# Mutational analysis of a minibinder against a HicB-like antitoxin domain

The target was a HicB-like antitoxin domain-containing protein from Companilactobacillus.

Target sequence: MKLIYPIVITQTADKAVPYLVEIPDFNGKTQGTSIFNAIQMARDYINLKVTDLEDNHKPIPDSNYYLPSINKPDIATLIDVDTTKYSKFE

Starting minibinder sequence: NEEENLSPEEKKKLKEIKKEVEKDLEEIERKIERGEFKYPYSDPEERLRQFRRLLDKGMLKGALRRAIRMVDFYPSFAEELIRIIRIIRRFLR

Predicted structure:
């Protein structure tokens, strides 16, 4: 299943958690060590949540193409998720 | 106690799961010891201990649910936890 959701990445002063990631459609949070890693962690988080919803026969949030307004230096972007790639993990 | 009555096949499967997740569990434990984490909730050591206990008992669905909740509680451990979750799910399928 191919899905798209917005995320917001906030840079922190904390070297242990340099980037915080918010995933509004799932009321979710994750983190990254870089912007690239933060995007990957967001994709992994969304795949985890979608898979859990499927396993429990619950509805998956529709794709959301709305990019929220943010203040610099925060980052807002759309993340593509393909759940078929994660179902093949062995 | 049902955990004491695990079949030889179930014990072998559990040993393999424990082997595959141990590196990531050790990394989480090192982060806790070094204070290399940020989290909204207290006592990651106790929650990790509960996860290990469920895993030791072969309660894979319970361990899975615990790990999924820990992803939300402890963003600093999310990478390790997601790998652990993927391993457990593979053995449940």

All structures and binding effects described here were computed rather than measured.

## 1. D72E and A78M

Binder Asp72, in helix 3, hydrogen-bonded to target Tyr45 and formed a salt bridge with target Lys49, while Ala78, in helix 4, only grazed target Thr30 and Met41. When D72E and A78M were modeled together, the complex was destabilized, and the parent sequence was retained. The variant could not be placed reliably on the target. A longer acid may have overshot its partners, or methionine may have crowded the interface, but the two effects were not separated.

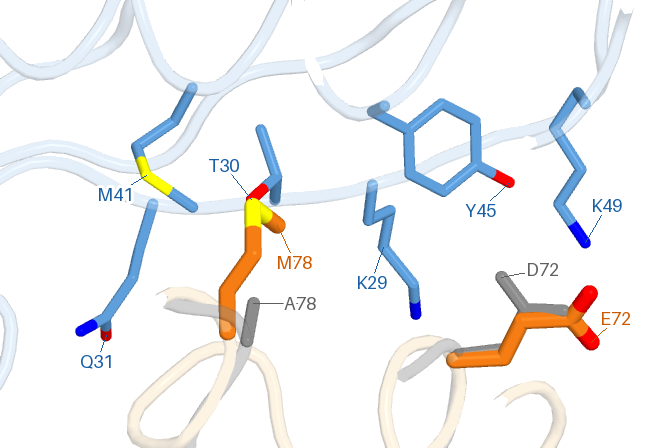
D72E and A78M laid onto the parent pose near target Thr30, Met41, Tyr45 and Lys49, with old side chains in gray, new ones in orange and target residues in blue. Here and below, any dashes link polar atoms that lie close in one sampled model; some don't hold up in repeat predictions, and the text doesn't count them.

## 2. R69K and R93Q

Neither Arg69 in helix 3 nor Arg93 at the binder's C-terminus had a persistent contact with the target. Predicted binding improved with R69K and R93Q, and the variant became the parent sequence. The new residues also lacked stable partners, so the contacts did not explain the gain.

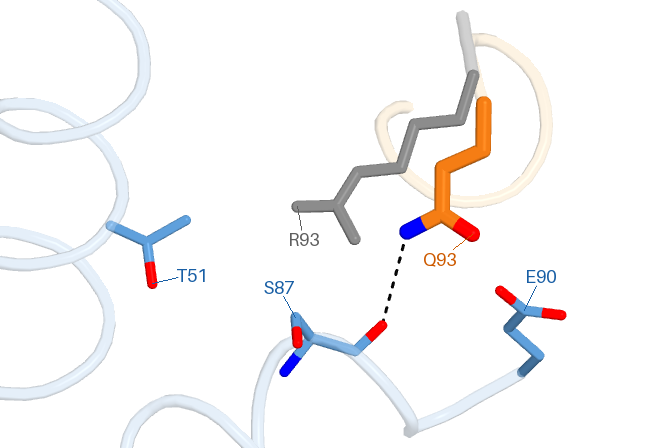
R93Q with target Thr51, Ser87 and Glu90.

## 3. E79F

Binder Glu79, in helix 4, lay against target Met41. Under E79F, the computed affinity fell sharply, and the mutation was discarded. No dependable binding pose emerged. Although aromatic rings often pair well with methionine, this one may have been too bulky for the space.

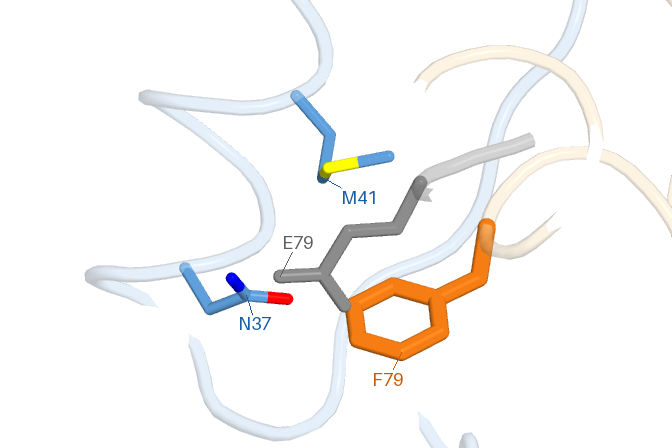
E79F with target Asn37 and Met41.

## 4. I68F

Binder Ile68, in helix 3, rested against target Leu48. Against the parent sequence, the I68F variant lost heavily on predicted affinity and was dropped. Its position on the target was uncertain. Because phenylalanine is also hydrophobic, the loss suggested a constraint on size or shape.

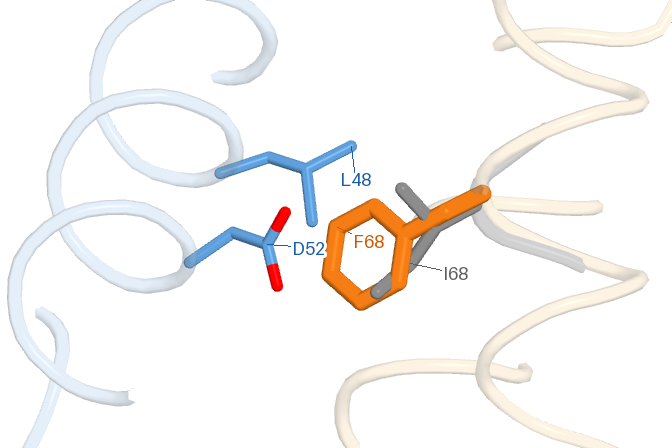
I68F laid onto the parent pose, with target Leu48 and Asp52.

## 5. I85V

Binder Ile85 contacted target Leu48 from helix 4. The I85V variant was predicted to bind more strongly and was carried forward. Val85 kept the contact with Leu48, and binder Ile68 regained a contact with target Asp52 that had been present in the starting design. Removing a methyl group may have let the two binder helices settle more closely around the leucine.

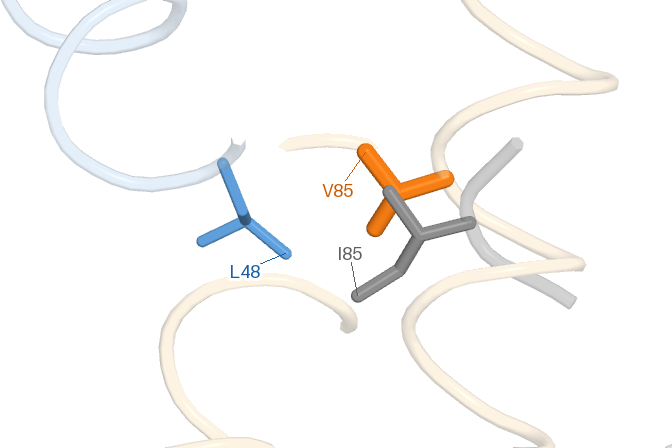
I85V with target Leu48.

## 6. L64I and R90K

Binder Leu64, in helix 3, and Arg90, in helix 4, had no lasting target contacts. The modeled effect of L64I and R90K was to boost binding, and both entered the parent sequence. Neither replacement engaged the target consistently. An effect on the binder's own packing was possible, but the contacts offered no explanation.

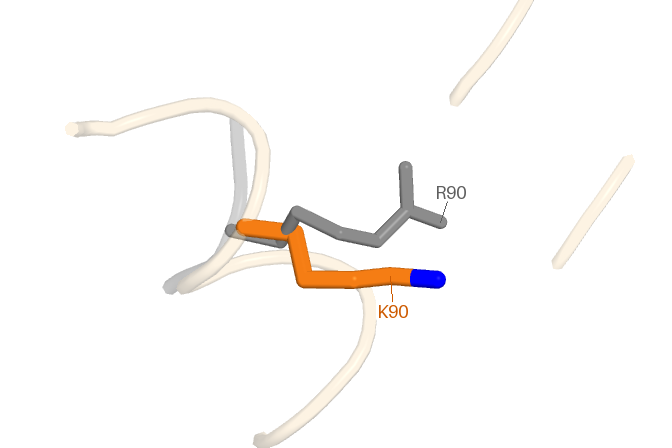
R90K, with no target residue close enough to be drawn.

## 7. E79I

Binder Glu79 still lay against target Met41. When E79I was modeled, the complex was greatly destabilized, so glutamate was kept. Ile79 did touch Met41, and the contacts alone therefore did not account for the loss. Together with E79F, the result suggested that a bulky hydrophobic side chain fitted this site poorly.

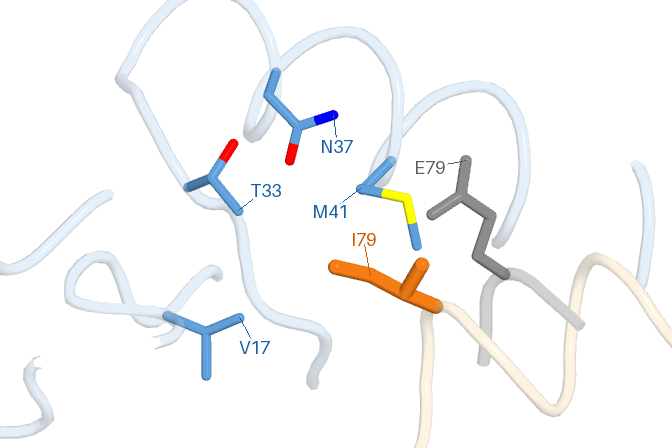
E79I with target Val17, Thr33, Asn37 and Met41.

## 8. R65K

Binder Arg65, in helix 3, formed a salt bridge with target Asp52 and a hydrogen bond with target Asn56. Predicted binding held about level with R65K, and the parent sequence was unchanged. Lys65 maintained neither interaction. These polar contacts may have contributed little, or the retained positive charge may have been sufficient.

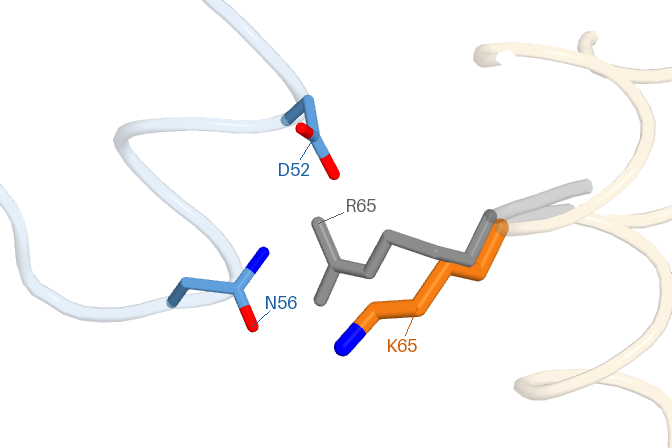
R65K with target Asp52 and Asn56.

## 9. K38F

Lys38, in a binder loop, formed a salt bridge with target Asp14. Under K38F, the computed affinity moved downward, and the mutation was rejected. Phe38 found no regular partner on the target. The likely cost was the loss of a charge pair without any compensating hydrophobic contact.

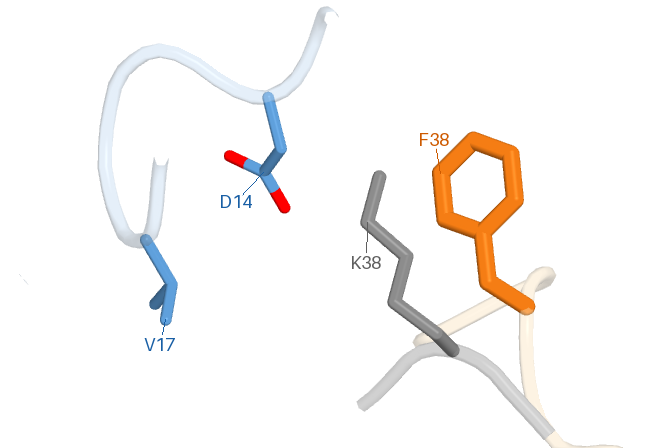
K38F with target Asp14 and Val17.

## 10. I68Y

Binder Ile68 now touched both Leu48 and Asp52 of the target. Against the parent sequence, the I68Y variant lost by a wide margin on predicted affinity and was set aside. As with phenylalanine, no reliable pose was obtained. The added hydroxyl offered no rescue, consistent with an aromatic ring fitting poorly beside Leu48.

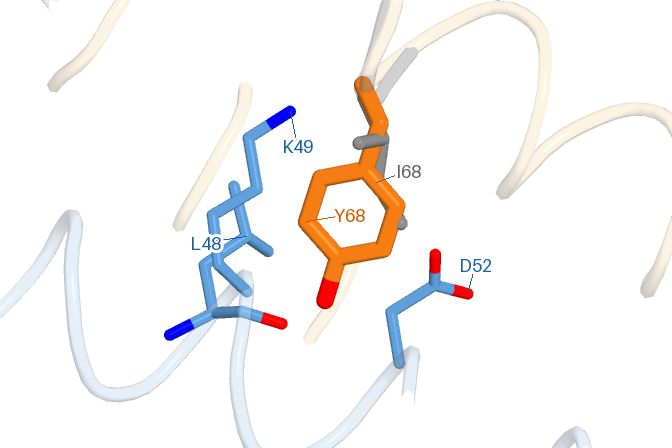
I68Y laid onto the parent pose, with target Leu48, Lys49 and Asp52.

## 11. A78Q

Binder Ala78 made only marginal contact with target Thr30 and Met41. The A78Q variant was expected to bind more strongly and became the parent sequence. Gln78 hydrogen-bonded to the backbone of target Lys29 and to Thr30, against which it also packed, while binder Pro75 lost its contact with target Gln31. Glutamine probably supplied the reach that alanine lacked, along with an amide suited to the polar groups of this target strand.

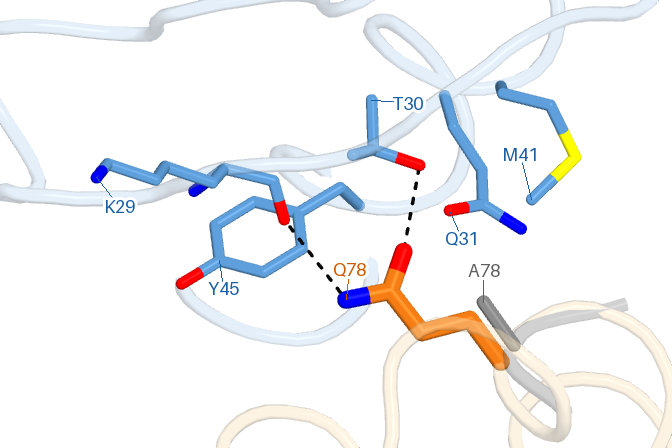
A78Q with target Lys29, Thr30, Gln31, Met41 and Tyr45.

## 12. I68D

Binder Ile68 continued to rest against target Leu48 and Asp52. The modeled effect of I68D was to reduce binding severely, and isoleucine was retained. The binder adopted a different pose, in which Asp68 had no consistent target contact. A carboxylate would be a poor neighbor for both leucine and another aspartate. With the aromatic variants, this suggested a need for a nonpolar side chain of moderate size.

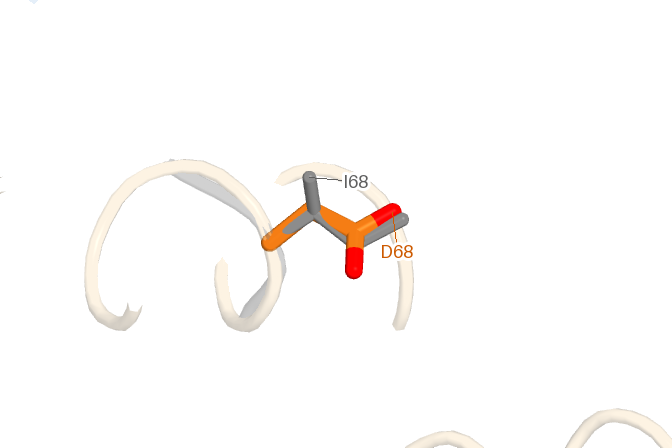
I68D with the parent binder laid onto the variant's pose, and no target residue close enough to be drawn.

## 13. I82L

Binder Ile82, in helix 4, packed against target Asp44. When I82L was modeled, the complex was strongly destabilized, and the mutation was not kept. The variant had no well-defined binding pose. Leucine and isoleucine are equal in size and similarly hydrophobic, so the position of the side-chain branch probably mattered.

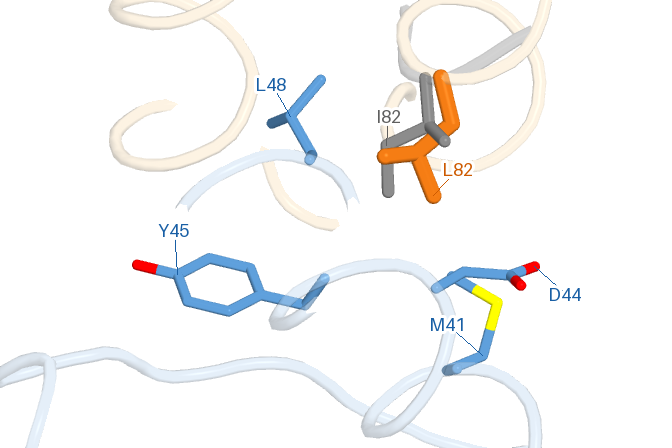
I82L with target Met41, Asp44, Tyr45 and Leu48.

## 14. R86H

Binder Arg86, in helix 4, formed a salt bridge with target Asp44. Predicted binding worsened with R86H, and arginine stayed in the parent sequence. His86 lay against target Tyr86, but the salt bridge was gone. Being shorter and mostly uncharged at neutral pH, histidine was probably an inadequate partner for the aspartate.

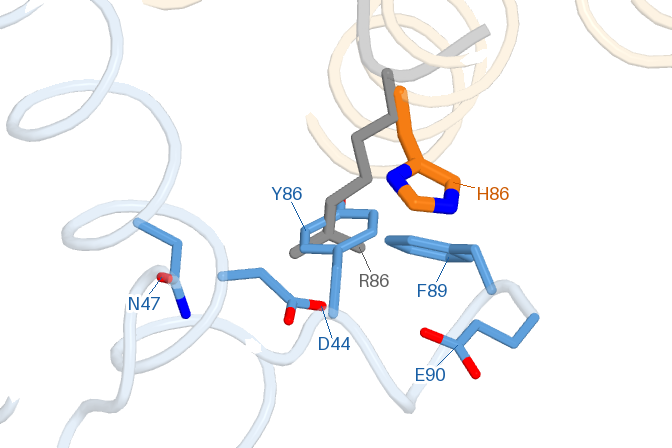
R86H with target Asp44, Asn47, Tyr86, Phe89 and Glu90.

## 15. Q78R and R89Y

Binder Gln78 hydrogen-bonded to the target strand at Lys29 and Thr30, while Arg89, further along helix 4, touched target Thr51 and formed a salt bridge with target Asp55. Under Q78R and R89Y, the computed affinity dropped steeply, and both were discarded. The binding pose could not be established. Arginine at 78 may have been too long or repelled by target Lys29, and tyrosine at 89 could not form a salt bridge, but neither was tested alone.

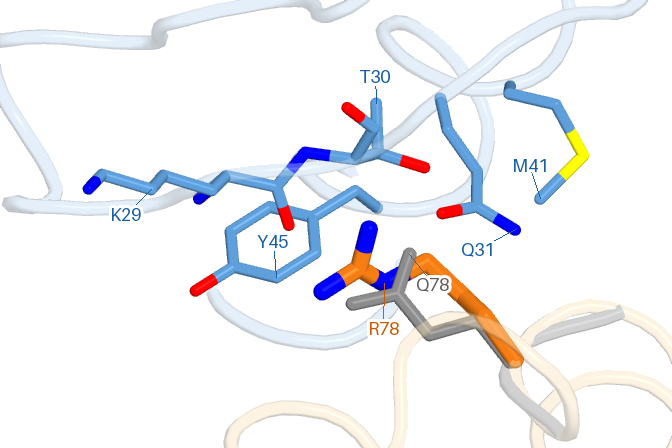
Q78R laid onto the parent pose, with target Lys29, Thr30, Gln31, Met41 and Tyr45.

## 16. E79P

Binder Glu79, early in helix 4, remained in contact with target Met41. Against the parent sequence, the E79P variant won on predicted affinity and was adopted. Pro79 kept the Met41 contact, and binder Pro75 again touched target Gln31. Proline usually disrupts helices but is better tolerated near their start. Its compact ring may have fitted where phenylalanine and isoleucine did not, or adjusted the backbone favorably.

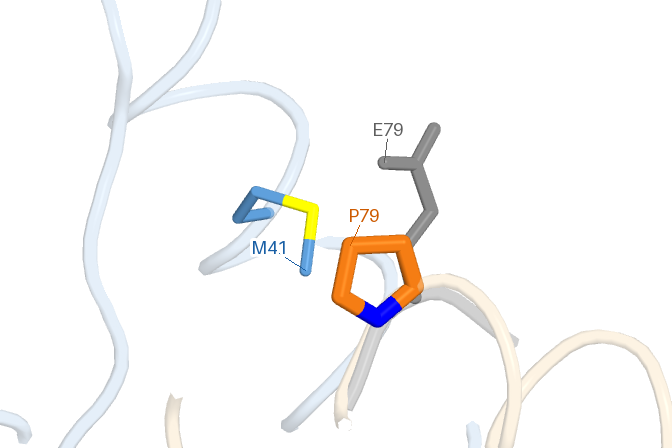
E79P with target Met41.

## 17. P75D

Binder Pro75, at the beginning of helix 4, rested against target Gln31. The P75D variant was predicted to bind much less strongly and was rejected. Asp75 only brushed target Lys29 and Gln31, forming no salt bridge with the lysine. The mutation probably sacrificed both a close nonpolar contact and the backbone rigidity of proline.

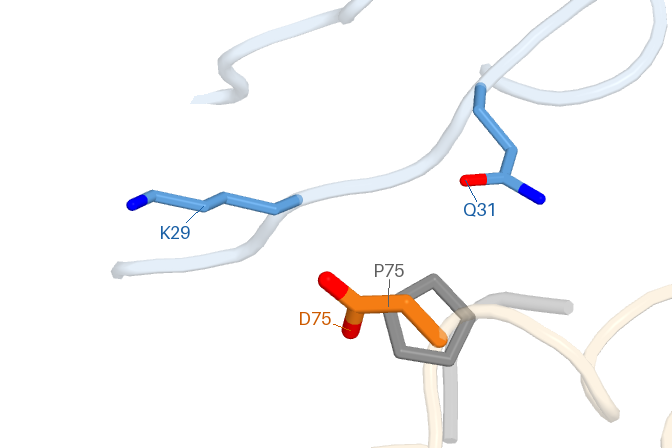
P75D with target Lys29 and Gln31.

## 18. R65K and K90R

Binder Arg65 hydrogen-bonded to target Asn56, whereas Lys90 had no persistent partner. Together, R65K and K90R left modeled binding essentially as it was, and the parent sequence was retained. Neither Lys65 nor Arg90 held a target contact. Since R65K alone had also been neutral, the choice between lysine and arginine at 90 appeared to matter little.

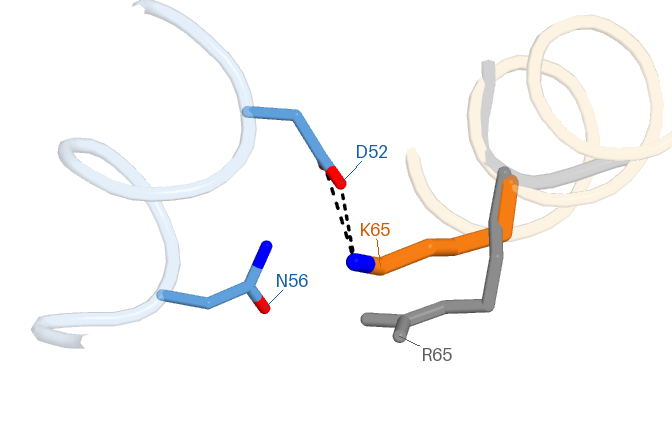
R65K with target Asp52 and Asn56.

## Final design and target preferences

The best design was variant 16, which carried L64I, R69K, A78Q, E79P, I85V, R90K and R93Q. It was predicted to bind far better than the starting design, with a confidently modeled interface.

Final sequence: NEEENLSPEEKKKLKEIKKEVEKDLEEIERKIERGEFKYPYSDPEERLRQFRRLLDKGMLKGAIRRAIKMVDFYPSFQPELIRIVRIIRKFLQ

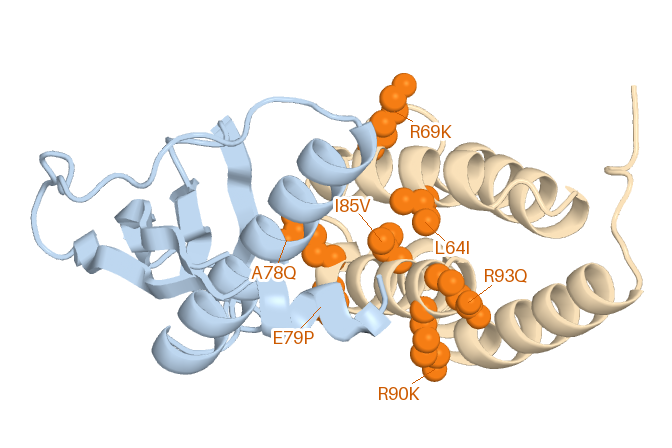
The whole final complex, with the target in pale blue, the binder in pale orange and side chains that differ from the start as orange spheres.

The predictions favored an interface carried by binder helices 3 and 4, with aliphatic side chains of modest size at its center. Ile68, Val71 and Val85 surrounded target Leu48, and Ile82 lay against target Asp44. Valine was preferred to isoleucine at 85, and isoleucine to leucine at 82. At the start of helix 4, the models favored Pro75 against target Gln31, a hydrogen-bonding Gln78 beside target Lys29 and Thr30, and a compact Pro79 against target Met41.

Around this center, the favored design matched the target's charges. Binder Arg86 paired with target Asp44, and its replacement by histidine weakened predicted binding. Binder Asp72 engaged target Tyr45 and Lys49, and Arg89 engaged target Asp55 and Glu90, although these two binder residues were changed only in double mutants. Lysine and arginine appeared interchangeable at binder positions 65 and 90.

The predictions argued against aromatic or acidic residues at binder position 68, bulky hydrophobic residues at 79, aspartate at 75 and phenylalanine in place of the loop lysine at 38. Overall, they favored close shape complementarity and well-placed polar groups over added hydrophobic bulk.